# Reading a minibinder interface, change by change

The target is a peptidoglycan recognition protein family domain-containing protein from Bacteroidales.

Target sequence: MIVIHCSATREDRRYALSQLDRDHRARGFHGIGYHFYITMEGRIYLTRSMDVAGAHARGYNYRSLGICYEGGLDPMGRPKDTRTRAQRESLKRLVDRLHYLHGKVRVVGHRELNPYKACPCFDVRAEFATL

Starting minibinder: QYLDLTLILQFPDLVRAAYAVSQLARRKGVDPSEVWRRVARRNERALRRLAGMSPEEKRRALRRILRRERERLERQ

Here is the predicted structure of the unmutated complex.
Amino acid sequence: MIVIHCSATREDRRYALSQLDRDHRARGFHGIGYHFYITMEGRIYLTRSMDVAGAHARGYNYRSLGICYEGGLDPMGRPKDTRTRAQRESLKRLVDRLHYLHGKVRVVGHRELNPYKACPCFDVRAEFATL
Amino acid sequence: QYLDLTLILQFPDLVRAAYAVSQLARRKGVDPSEVWRRVARRNERALRRLAGMSPEEKRRALRRILRRERERLERQ
């Protein structure tokens, strides 16, 4: 299973990999909890080996890959699909390559696993329809 | 510090090759994350030059980098 997240940060600011790493370590993680991070420019970083359980979705970490895109909030801190064109293209490519590598697996948004969250602030099911 | 996969992900065969390197690292008792940090450091100039290459040239350059890293791990 693939779980899509946002960093829940404002679209008018940057959230660097170094800051994400510090924040997750401060939570007690051994580094970034997501397997992949997609910057606003659409760069795709490997942030945790796919062979290691993530720290991104309580109850699902041992059976999922976590993909996080930078953003998810408007300039006033309200949930919004803030994905840039480059991020949308990168997210689709990453999911396609993961399906190529692992076979077709379910793609869900974080809010489908935790209904009290707006993350990832767009309809993952509508965009990544799995059978 | 973190591996930028953006170019590798353009080529399905390179994705498979990169994943195989990670699997080999684990079998050899080497942290795959450290392997990728070393690859990024060792090939910093070559990786910067990729932006000016054709898609085919990028693919060949990345394949050589991945092959060399697999060979290094096999020797351990």

Every structure here is computed, and every outcome is a prediction from the modelled interface, not a measurement.

## Step 1

Say we change L to E at position 9 of the binder. Is the prediction a gain, a loss, or no real change in binding?

A large loss. In helix 1, the binder's L9 nestles against the target's I44, R93, L94 and R97, and its backbone hydrogen-bonds to R97. With glutamate, the binder cannot be placed reliably. Despite the nearby arginines, this site probably needs a nonpolar side chain, since burying a charge is costly.

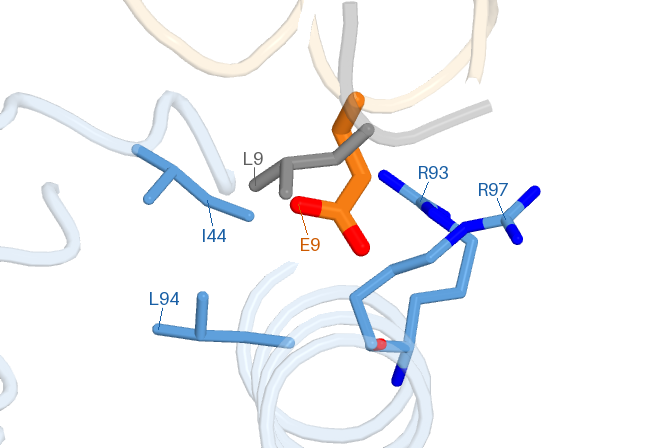
L to E at position 9, with the old side chain in gray, the new one in orange and the target's I44, R93, L94 and R97 in blue. Only one of the repeated predictions is pictured each time, with dashes for its possible hydrogen bonds; the text follows the consensus of the predictions, so the two can differ.

## Step 2

Assuming a variant with Q to D at position 23 is built, is it expected to bind better than the best design so far?

Probably not; it falls far short. The binder's Q23, in helix 2, only grazes the target's D51. Aspartate puts a negative charge beside that acid, and repulsion is the likely problem. The binder's R16 and Y19 also lose their packing against the target's Y100 and L101, respectively.

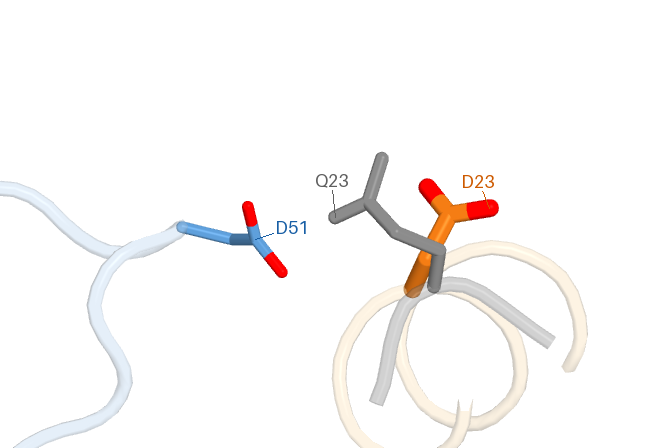
Q to D at position 23, with the target's D51.

## Step 3

Can you tell whether Q to E at position 10 improves the predicted affinity?

No, predicted affinity holds steady, and Q10 stays. This binder residue in helix 1 hydrogen-bonds to the target's R97 through its backbone. Glutamate keeps that bond, which may be why the swap matters so little, and its new charge forms no salt bridge.

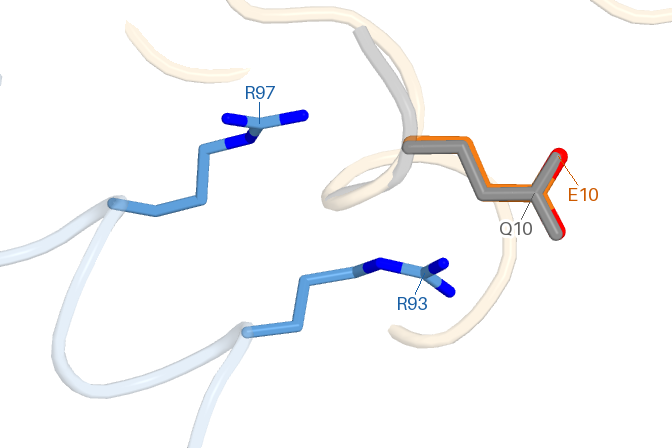
Q to E at position 10, with the target's R93 and R97.

## Step 4

Suppose we change Y to N at position 19. Does modelled binding rise, fall or stay level?

It falls. From helix 2, the binder's Y19 lies against the target's M50, L101 and H102, while the smaller asparagine reaches only L101. A salt bridge appears between the binder's R26 and the target's D51, but it apparently cannot replace the ring's broad contact.

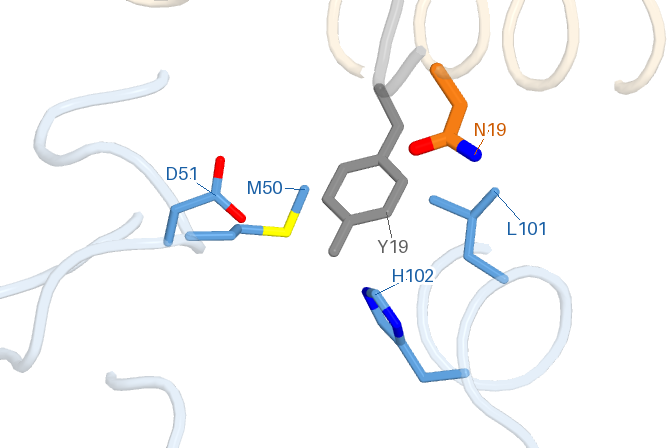
Y to N at position 19, with the target's M50, D51, L101 and H102.

## Step 5

With R to Y at position 16, is the binder predicted to beat the best design so far?

No, it falls short. The binder's R16, in helix 2, rests on the target's Y100 and hydrogen-bonds to it. Tyrosine touches both Y100 and L101 but lacks that bond, and the binder's R26 gains a salt bridge to the target's D51. The bulky ring may fit poorly, though the contacts do not settle the cause.

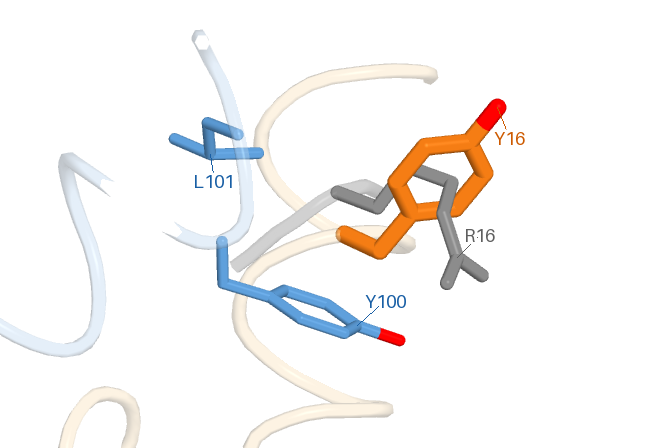
R to Y at position 16, with the target's Y100 and L101.

## Step 6

Does P to F at position 12 improve the computed affinity?

No, it is about the same, so P12 stays. Either residue in the binder's helix 2 sits against the target's R97 and Y100, and the larger ring finds no new partner. The binder's L9 loses contact with the target's L94, and its Q10 loses the backbone bond to R97, at little apparent net cost.

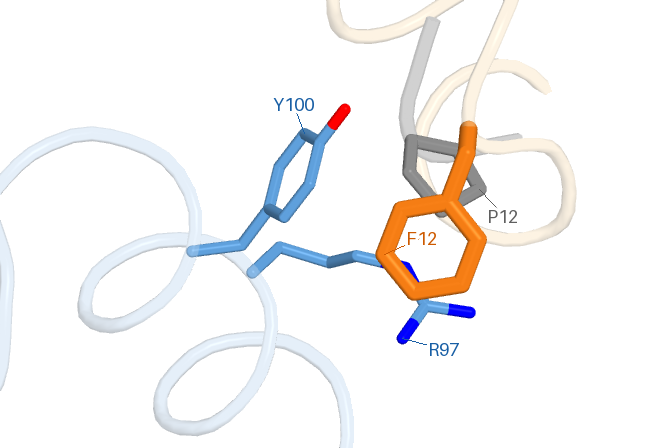
P to F at position 12, with the target's R97 and Y100.

## Step 7

Say we engineer D to Q at position 4. Gain, loss, or no real change in predicted binding?

A large loss. In the binder's opening loop, D4 forms a salt bridge with the target's R43 and leans on its Y45. The glutamine variant has no dependable bound arrangement. A neutral amide cannot make that salt bridge, which suggests that the charge pair helps anchor the loop.

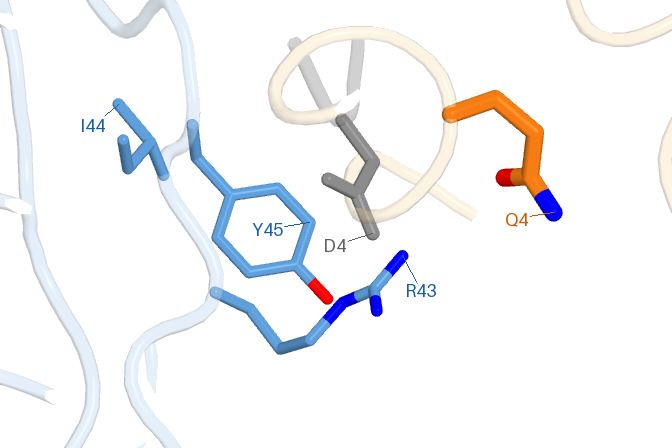
D to Q at position 4, overlaid on the earlier design's pose, with the target's R43, I44 and Y45.

## Step 8

If the binder carries S to D at position 33, is it expected to outdo the best design so far?

Most likely, yes, and the change is carried forward. The binder's S33, in helix 3, only brushes the target's S49. Aspartate hydrogen-bonds to the backbone of S49 and presses against the target's R48. A carboxylate is a good hydrogen-bond acceptor, and the arginine's positive charge may also suit it, although no salt bridge is modelled.

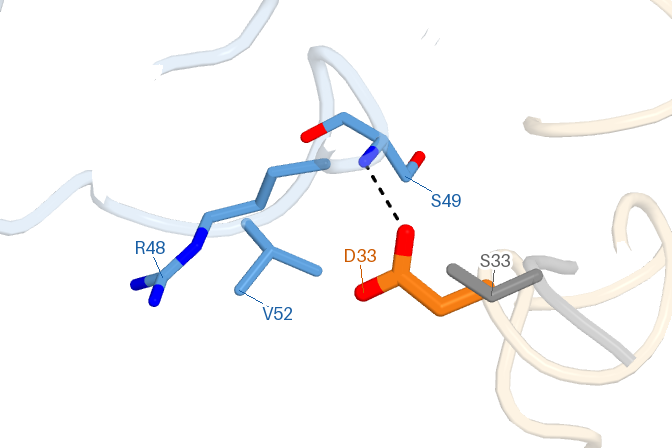
S to D at position 33, with the target's R48, S49 and V52.

## Step 9

Can you say whether L to F at position 3 raises the predicted affinity?

Yes, predicted affinity improves, and the best design so far now carries both F3 and D33. This binder loop position makes the same backbone-to-backbone hydrogen bond with the target's L46 before and after. Elsewhere, the binder's Y19 gains contact with the target's D51. The new ring has no packing partner on the target, so its benefit may be indirect.

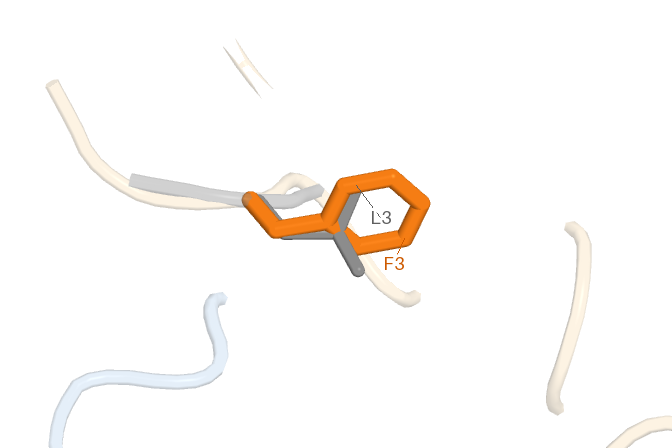
L to F at position 3, with no target residue near enough to be drawn.

## Step 10

Suppose we introduce L to W at position 9. Is computed binding stronger, weaker or much the same?

Much weaker. Tryptophan keeps leucine's contacts with the target's I44, L94 and R97, gives up R93, and reaches F36 and L98. The binder's Q10 and D33 gain packing against the target's R93 and S49, respectively, while its Y19 loses packing against D51. The large ring plausibly crowds the site, so touching more residues need not mean fitting better.

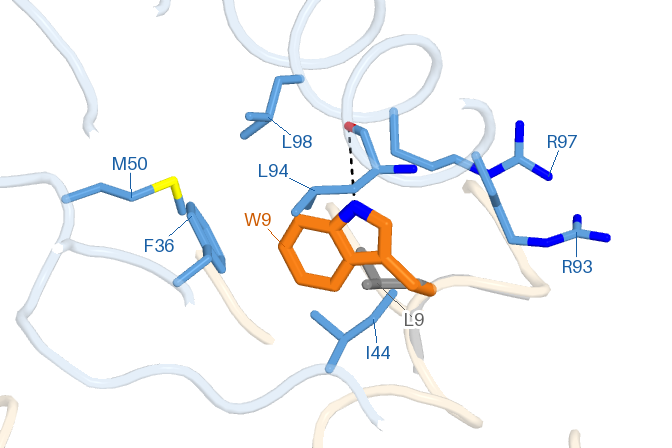
L to W at position 9, with target residues including F36, I44, L94, R97 and L98.

## Step 11

Assuming T to V at position 6 is built in, does the prediction put it ahead of the best design so far?

No, far behind. The binder's T6, in helix 1, lies against the target's R43 and hydrogen-bonds to the backbone of the target's I44 through both its own backbone and its side chain. Valine has nearly the same shape but no hydroxyl, and the variant yields no trustworthy model of the complex. That points to the hydroxyl's bond as an important anchor.

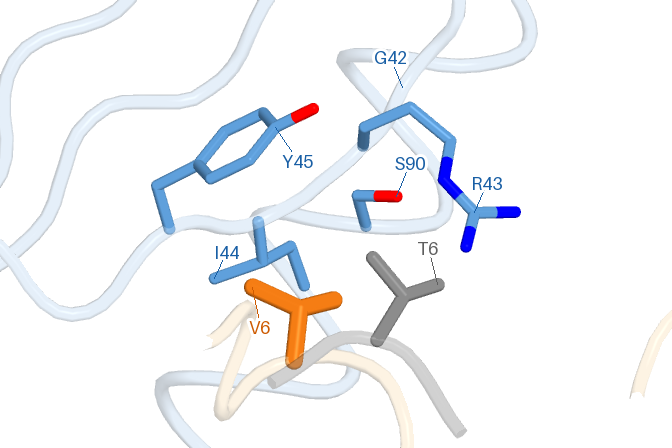
T to V at position 6, overlaid on the earlier design's pose, with target residues including G42, R43, I44 and Y45.

## Step 12

Does F to I at position 3 improve the modelled affinity?

No, it drops sharply. The backbone bond to the target's L46 survives, but the binder's Y2 loses contact with the target's Y45, and its Y19 loses both packing and a hydrogen bond with the target's D51. Isoleucine branches close to the backbone and may shift the loop enough to disturb how the binder sits.

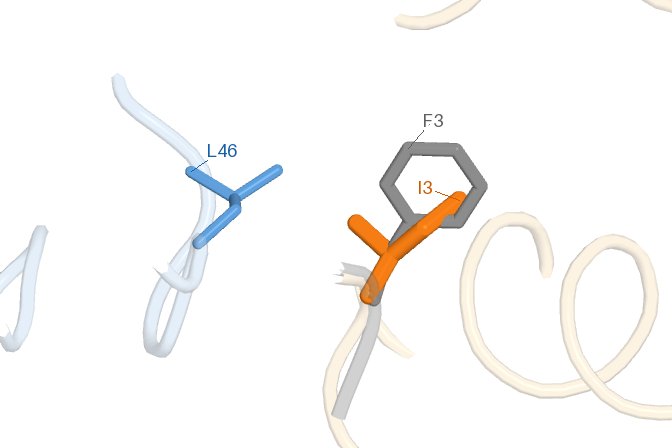
F to I at position 3, with the target's L46.

## Step 13

Say we change L to Y at position 9. Should we expect a gain, a loss, or no real change in binding?

A predicted loss. Tyrosine keeps the contacts with the target's L94 and R97 but gives up I44 and R93. The binder's L5 picks up packing against I44 and its T6 a hydrogen bond to the target's R43, while its Y2 parts from the target's Y45. As with tryptophan, a rigid ring seems to suit this site less well than leucine does.

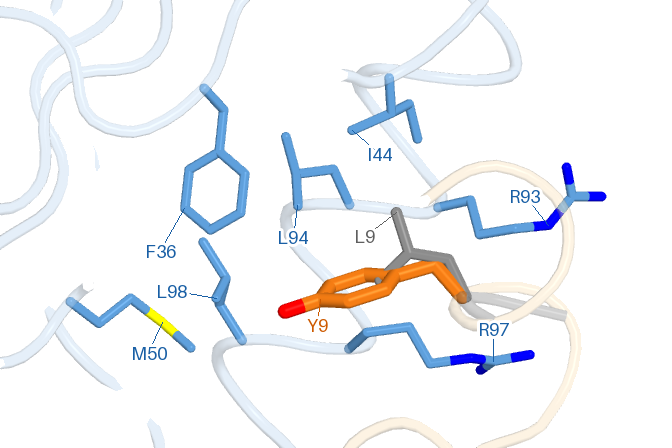
L to Y at position 9, with target residues including I44, R93, L94 and R97.

## Step 14

With F to D at position 3, is the binder expected to surpass the best design so far?

Probably not; it trails by a wide margin. The binder's F3 pairs its backbone with that of the target's L46, whereas the aspartate variant finds no convincing position on the target. A small, charged residue may disfavor the loop shape needed for this pairing. Side-chain identity can evidently matter even where the contact runs through the backbone.

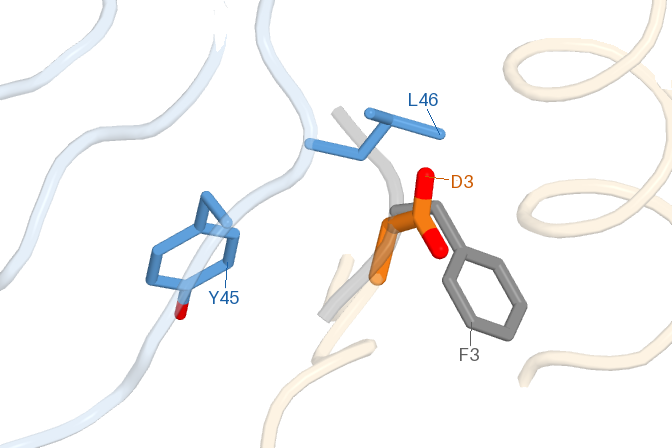
F to D at position 3, overlaid on the earlier design's pose, with the target's Y45 and L46.

## Step 15

Can you tell whether R to D at position 16 improves the expected affinity?

No, predicted affinity drops steeply. In the best design so far, the binder's R16 lies across the target's Y100 and L101 and hydrogen-bonds to Y100. Aspartate scarcely reaches either. The binder's L9 and Q10 also lose their backbone bonds to the target's R97, and its P12 comes away from Y100. A short, charged group is probably a poor match for this largely nonpolar patch.

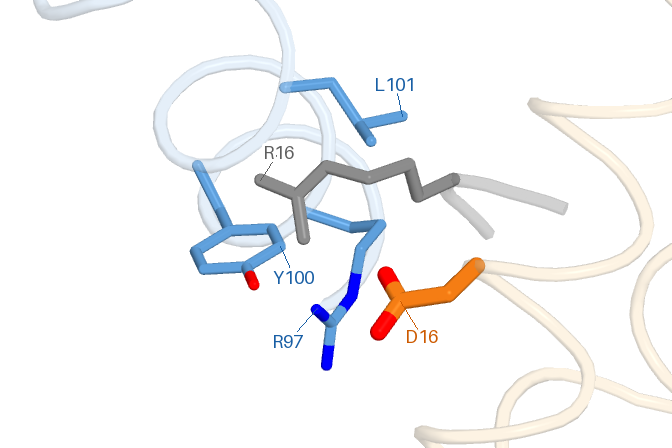
R to D at position 16, with the target's R97, Y100 and L101.

## Step 16

Suppose we engineer R to P at position 16. Gain, loss, or no real change in modelled binding?

No real change, and R16 stays. Proline often disrupts helices, yet here it keeps contact with the target's Y100 and L101. The hydrogen bond to Y100 goes, as does the packing of the binder's Y2 and L9 against the target's Y45 and L94, respectively. That bond therefore looks dispensable, and its loss alone is unlikely to explain the tyrosine and aspartate results at this position.

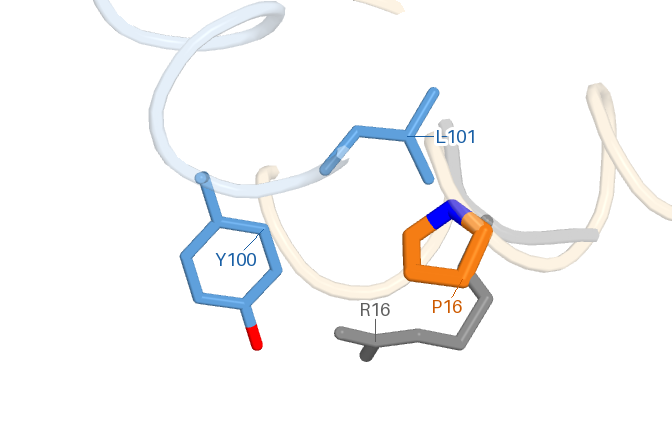
R to P at position 16, with the target's Y100 and L101.

## Step 17

Assuming a variant with L to I at position 9 is built, is it predicted to beat the best design so far?

Probably not; they come out about even, and L9 stays. Isoleucine meets the same target residues, I44, R93, L94 and R97, and keeps the backbone bond to R97. The binder's L5 also gains packing against I44. Matching leucine's size and nonpolar character appears to be enough here.

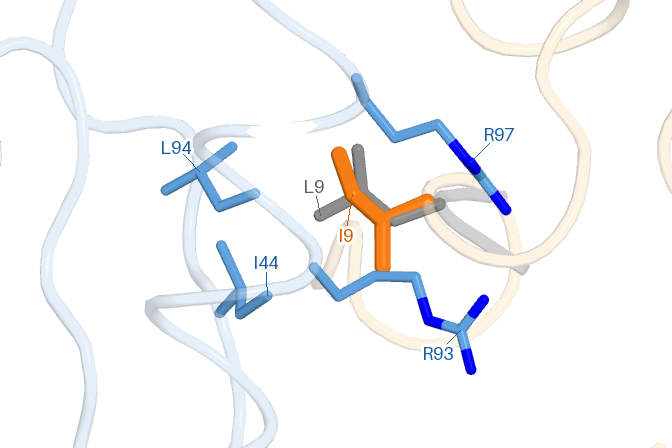
L to I at position 9, with the target's I44, R93, L94 and R97.

## The resulting design

The best design overall carries S to D at position 33 and L to F at position 3. It is predicted to bind far better than the starting design, and its interface is modelled with confidence.

Final sequence: QYFDLTLILQFPDLVRAAYAVSQLARRKGVDPDEVWRRVARRNERALRRLAGMSPEEKRRALRRILRRERERLERQ

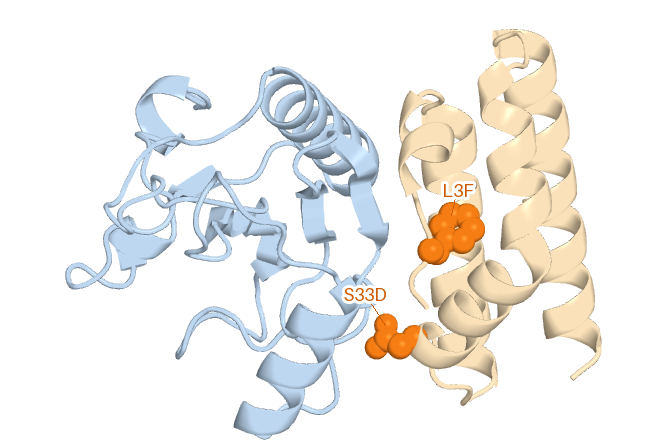
The whole final complex, with the target in pale blue, the binder in pale orange and the changed binder side chains, F3 and D33, as orange spheres.

## What this target wants from a binder

The predictions favor a binder whose opening residues pair with the backbone of the target's strand at I44 and L46. They favor aspartate at binder position 4, facing the target's R43, and threonine at position 6, offering a hydroxyl to I44. Removing that charge or that hydroxyl is very costly. At position 3, phenylalanine is preferred to leucine, for reasons the contacts leave unclear, and isoleucine and aspartate are best avoided.

Against the target's helix from R93 to H102, the predictions favor a medium-sized aliphatic side chain at binder position 9, leucine or isoleucine, over glutamate or a large ring. Position 19 does better with tyrosine's broad surface than with asparagine. Position 16 accepts arginine or proline against the target's Y100 and L101, but fares worse with tyrosine and far worse with aspartate. Glutamate at position 10 and phenylalanine at position 12 are tolerated without benefit.

Along the target's loop from R48 to D51, the value of an acid depends on its neighbors. The predictions favor aspartate at binder position 33, beside the target's R48 and S49, and strongly disfavor it at position 23, beside the target's D51.